Student: The target is a bacterial cysteine hydrolase: MEKAAIIVIDMQYDFVGEEAVIPCKSDPSLIENNKKLLAYARTNGIPVIYTQEIHRKNHVDFGRELDRSEPIHCVEGTRGVEILEELKPEPTDYVIQKRRYSAFFQTDLQVLLKGLGVNTIILTGAATDVCVRATATDAQQHDFYVIVPKECVAGTSQKQHEAALEHIDYVLGRVVGMDELMVG

The starting minibinder is: GRTFRSAKEMRAHLAEVKKEPGISPEDRATATNFFIFALYAGDRHFDRLARELREWLAEYAARQ

The predicted pose of the binder on its target:
């Protein structure tokens, strides 16, 4: 029997806050759109899973992202690593900490999804062209059905955001409007 | 794939639910999950199922 969960990817101050060190570009309503979708999910018995990118204070567990243009970000104990207060996880929600772009990479996400009986993943959050795309890729490779509500994701630029959505819709899953997803 | 038997199975499962004047939280969650999958699948059979589920759930909401 089909069962969905929402995975809210890296809605953290370092990506989507006003002073983000890796600012993601989005519709001005990004946060409100995620709030609406998550409220809908909770009302309809759809599990909500957050990811939180987090790195140790000594930076030992950063990867190749620092070889490029990404600054130090999402370090434990900083404000930047925190999930936005406006989207704070509820007690019934799940939180998966990760050290790389994909939420599947060396995390217990697959264990959680199996335990919840989930086969369909709704991906929101940041960045459309990085963590969201990487997660969608891994999800498709593990035979999950993938849906992305386009008003609920933010990319590193408008161009990269649009290209990532096109790629996802072509081979990884389906990009929809958030209003198509919410019934009632 | 789109060769799922699930559209037929989903309709059969919902046939018993539709006989009731209201919808339990569990049945609402089941219908919501069927709708989400139908939206993903997107072929003509699942598009029709999605429209039917949307109308049906809206009908129950209006009776509240």

Where do they meet?

Tutor: The binder's second helix lies across target strand residues A4, I122 and Y145, bordered by M1, E2, N44 and the stretch around L181. Nothing here is assayed; all structures and binding effects are predictions.

Student: What does F4M with I36K do to binding?

Tutor: It greatly weakens predicted binding. Binder F4 rests against target Y145, and I36 nestles among target A4, I46, I122 and L181. The variant has no reliable placement, plausibly because lysine brings charge into that greasy pocket.

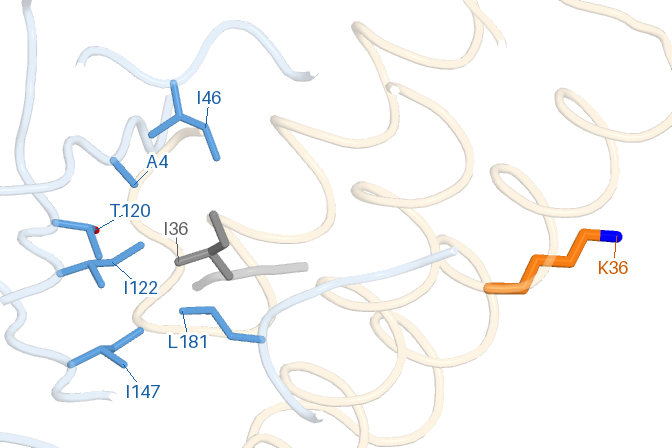
I36K overlaid on the parent's pose near target A4, I46, I122 and L181, with the old side chain gray, the new orange and target residues blue. Here and below, any dashes link polar atoms that lie close in one sampled model; the discussion ignores those that don't recur across predictions.

Student: True or false: A29P with L39K would cost binding.

Tutor: True, the predicted loss is large. Binder A29 only grazes target N44, while L39 covers target V176, E180 and L181. The model cannot settle the variant; proline may disrupt the helix, and lysine suits that largely nonpolar patch poorly.

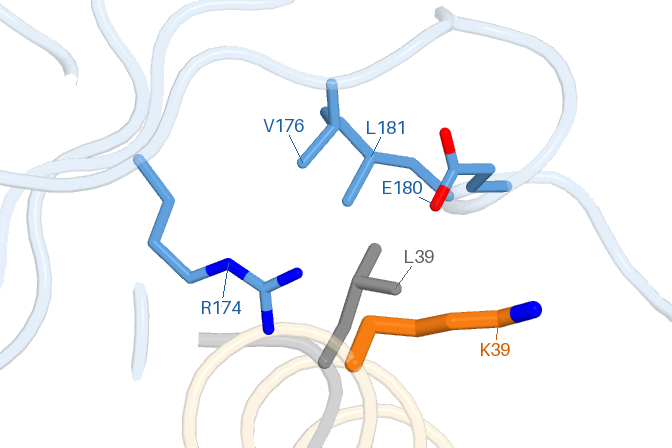
L39K beside target R174, V176, E180 and L181.

Student: Is R28Y with N33V and L39T an improvement?

Tutor: No, a large predicted regression, with no dependable pose. The substitutions remove the side chains of binder R28 and N33, which hydrogen-bond to target N44 and the A4 backbone, and shrink position 39. Any could matter.

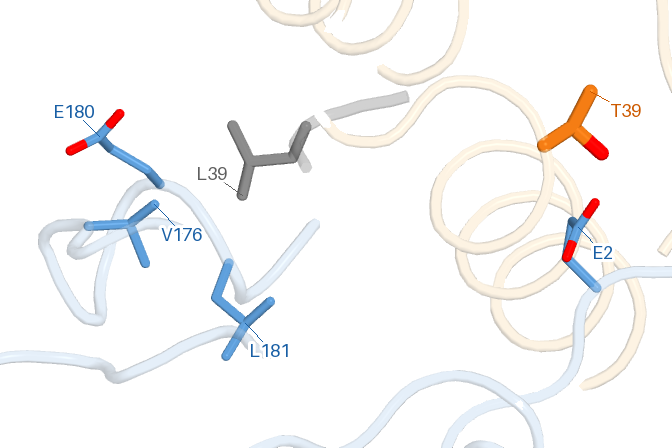
L39T overlaid on the parent's pose near target V176, E180 and L181.

Student: What do R28H, T32N and L39F do?

Tutor: Predicted binding holds about steady, so the parent stays. Binder positions 28 and 32 lose their hydrogen bonds to target N44, while F39 covers leucine's patch. The pose shifts, and binder K18 gains bonds to target Y40 and the V183 backbone, perhaps compensating.

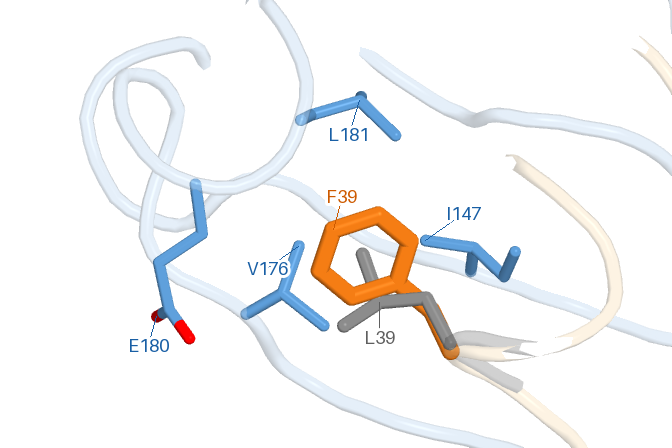
L39F beside target I147, V176, E180 and L181.

Student: True or false: F37S with L39I would cost binding.

Tutor: False; predicted binding rises greatly, and this becomes the parent. Binder F37 lay against target E2 and Y145; serine instead hydrogen-bonds to E2's side chain and backbone. Binder I39 keeps the backbone bond to target R174 and touches L181, but leaves V176 and E180. Binder K18 also bonds to target Y40 and V183. The new polar contacts may help, though neither substitution is isolated.

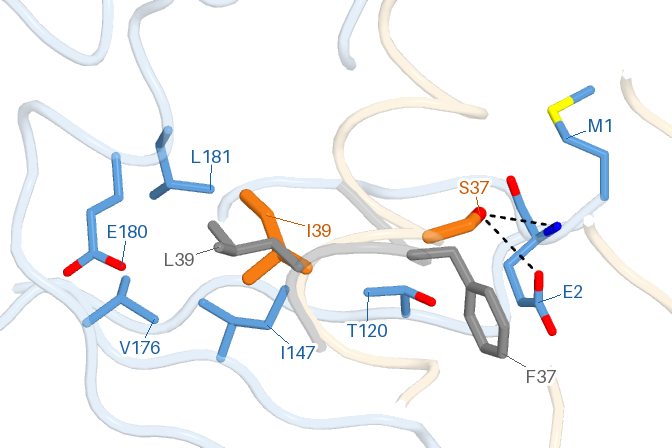
F37S and L39I near target E2, V176, E180 and L181.

Student: Does N33I with F35M improve on that?

Tutor: No, predicted binding falls sharply, and the placement becomes uncertain. Isoleucine cannot make binder N33's side-chain bond to the target A4 backbone, and methionine replaces the ring lying against target L181 and V183.

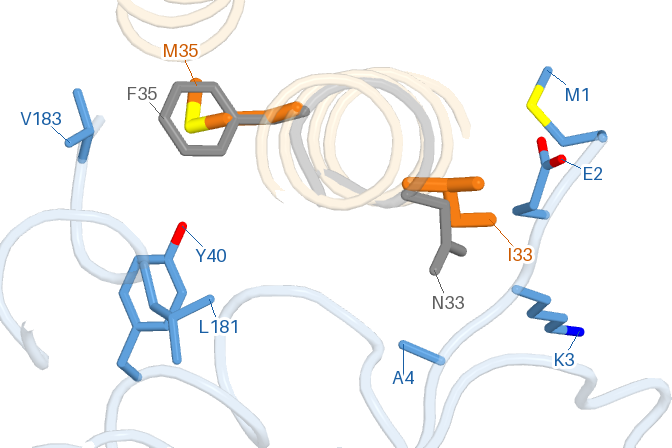
N33I and F35M near target K3, A4, L181 and V183.

Student: What does F35V with S37F do?

Tutor: It greatly weakens predicted binding. Binder V35 no longer reaches target L181 or V183, presumably being too short. Binder F37 trades serine's hydrogen bonds for contact with target E2 and Y145, and K18's bonds disappear too.

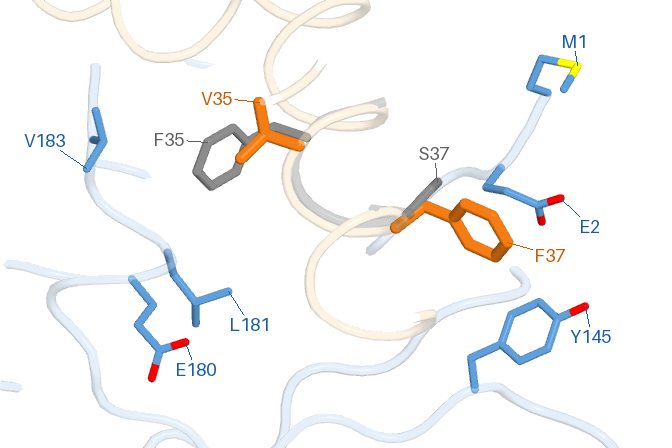
F35V and S37F near target E2, Y145, L181 and V183.

Student: True or false: S37V with I39S would cost binding.

Tutor: True, and heavily, in the model. Binder V37 touches target E2 and T120 without serine's hydrogen bonds. Binder S39 loses the bond to target R174 and only brushes L181, probably leaving that patch underfilled.

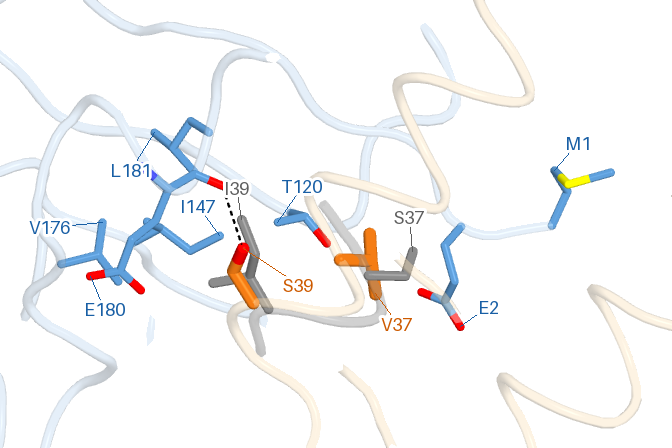
S37V and I39S near target E2, T120, V176 and L181.

Student: Is K18A with A29L an improvement?

Tutor: No, a predicted regression. Binder A18 touches target V183 but loses lysine's bonds to it and to target Y40. Binder L29 reaches target G45 and I46, while binder I36 loses I46, so the added bulk may merely displace an existing contact.

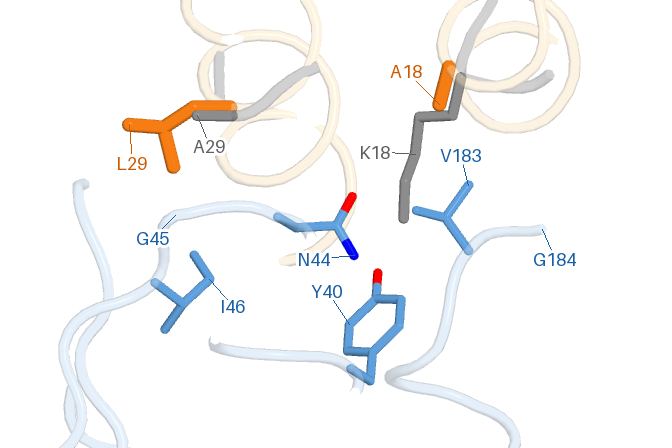
K18A and A29L near target Y40, G45, I46 and V183.

Student: What does K18R with I39F do?

Tutor: It weakens predicted binding. Binder R18 keeps lysine's hydrogen-bond partners, and F39 spreads beyond target L181 to I147, V176 and E180. The contacts look richer and don't explain the loss.

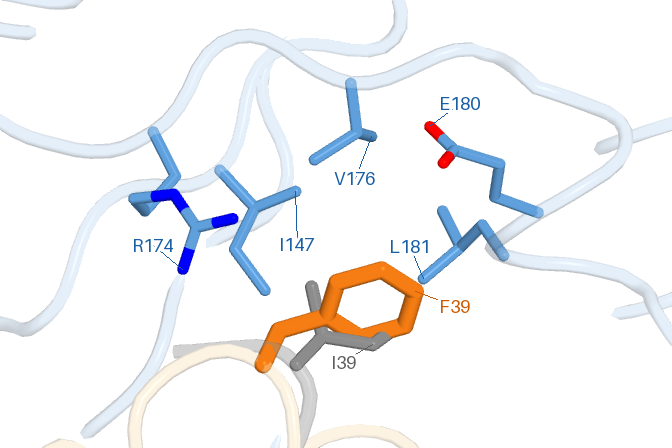
I39F beside target I147, V176, E180 and L181.

Student: True or false: A15G with I39L would cost binding.

Tutor: False; predicted binding improves, giving a new parent. Binder position 15 skims target V183 and G184 either way. Leucine at 39 regains target V176 and E180, while binder I36 gains target L181 but loses I46 and I122. Leucine may fit better, though glycine could contribute.

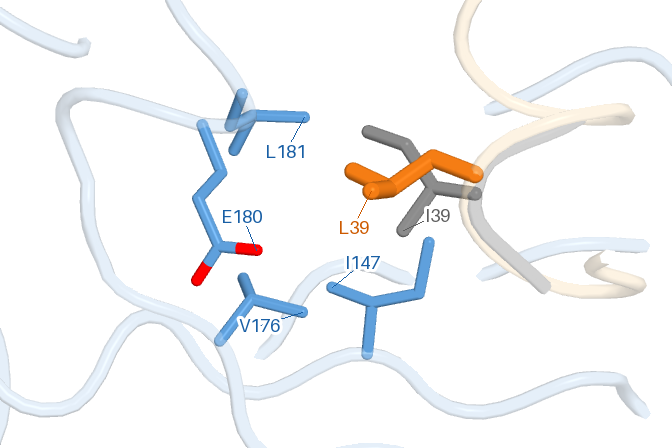
I39L beside target I147, V176, E180 and L181.

Student: Does A7F with K18L and S37F represent an improvement?

Tutor: Yes, a predicted improvement, and it becomes the parent. Binder position 7 has no lasting target contact either way. Binder L18 gives up lysine's hydrogen bonds to lean on target V183, and F37 swaps serine's for contact with target E2 and Y145. Binder R11 gains a bond to the target E180 backbone, and K19 moves from target G184 to V183. Since S37F is tolerated here, F35V looks the likelier cause of their earlier joint loss.

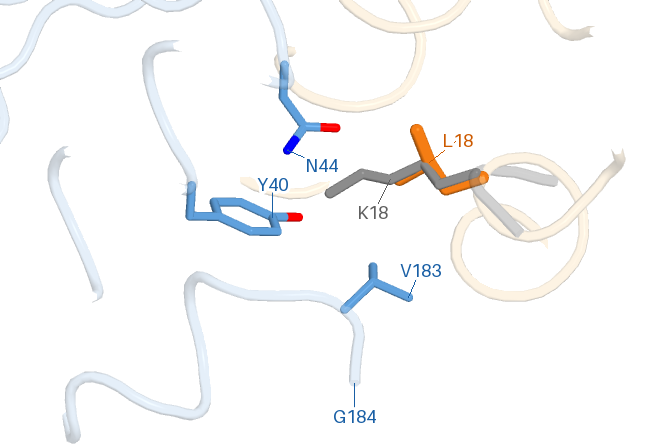
K18L near target Y40, N44, V183 and G184.

Student: What does R11H with K19M do?

Tutor: It greatly weakens predicted binding. Binder M19 touches target V183 as lysine did, but H11 loses the bond to the target E180 backbone, perhaps for lack of reach.

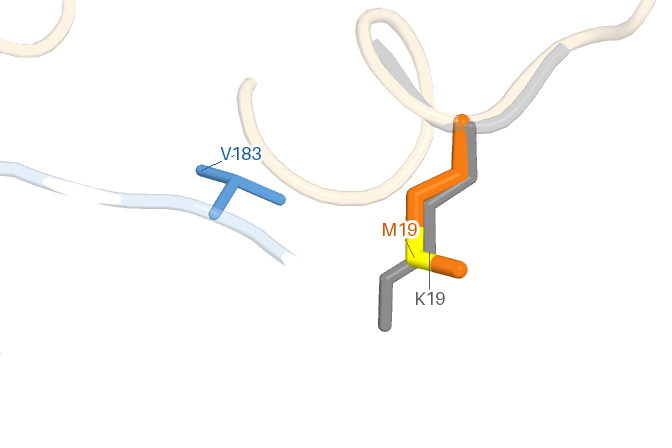
K19M beside target V183.

Student: True or false: R11K, H45F and R48A would cost binding.

Tutor: True, the computed loss is large. Binder K11 keeps the charge but loses target E180, and A48 gives up arginine's salt bridge to target E2. Binder position 45 remains at the fringe of target Y145. Both arginines may matter.

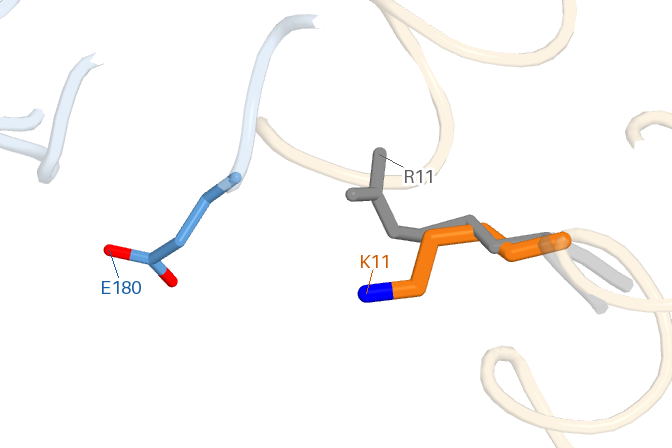
R11K near target E180.

Student: Is N33H with F35R an improvement?

Tutor: No, predicted binding declines. Binder H33 keeps the bond to target A4 and adds contact with I46. Binder R35 bonds to the target backbone at E180 and L181 and still touches V183, but loses the ring's packing against L181 and M182, possibly a poor exchange.

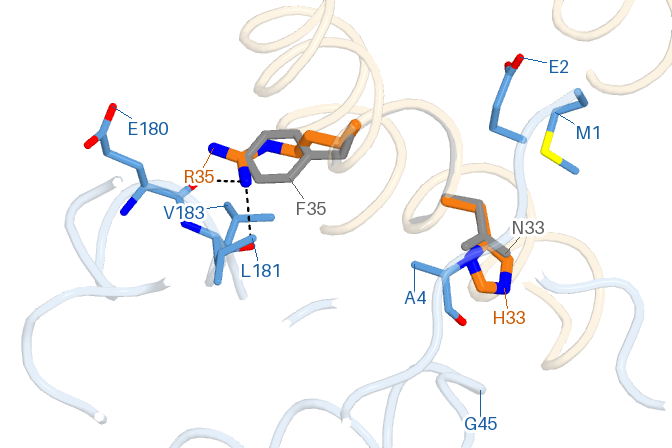
N33H and F35R near target A4, E180, L181 and V183.

Student: What does T30F with I36V do?

Tutor: It greatly weakens predicted binding. Binder F30 meets target M1, which threonine hardly reached, while binder N33 loses M1. The smaller V36 keeps target I122 and L181 but loses A4 and I46, suggesting an underfilled pocket.

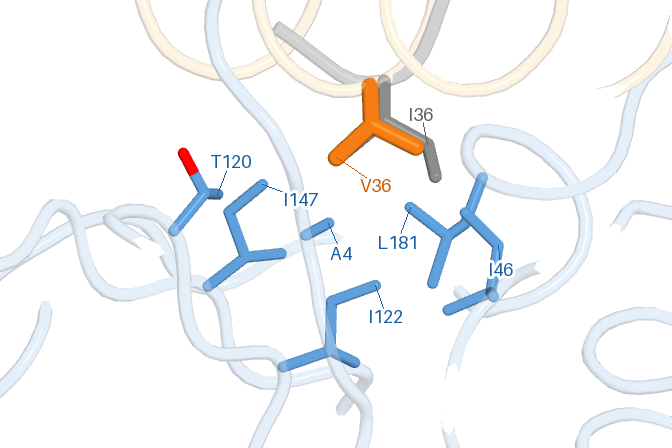
I36V among target A4, I46, I122 and L181.

Student: Which design is best overall?

Tutor: The parent from A7F, K18L and S37F: GRTFRSFKEMRAHLGEVLKEPGISPEDRATATNFFIFALYAGDRHFDRLARELREWLAEYAARQ

Its modelled interface is confident, and its predicted binding far exceeds the start's. Positions 37 and 39 have reverted, so only A7F, A15G and K18L distinguish it.

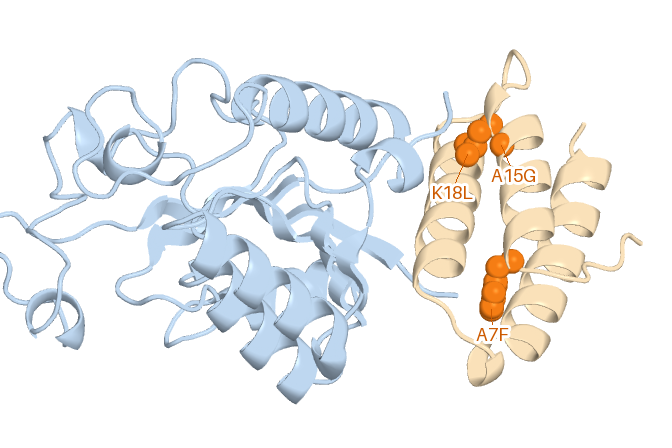
The final complex, target pale blue and binder pale orange, with side chains that differ from the start as orange spheres.

Student: What does this target want from a binder?

Tutor: With substitutions always grouped, individual roles remain inferences. The predictions favor a hydrophobic helix face: binder I36 filling the pocket around target I122, F35 against target L181 and V183, and leucine or isoleucine at 39 beside target L181. Binder Y40, never varied, lies along target Y145 to I147. Position 37 accepts phenylalanine or a hydrogen-bonding serine.

Around that core, they favor binder N33 bonding to the target A4 backbone, L18 against target V183, R11 reaching target E180 and R48 pairing with target E2. They argue against charged or smaller residues at 35 and 36, lysine or small polar residues at 39, and proline within that helix.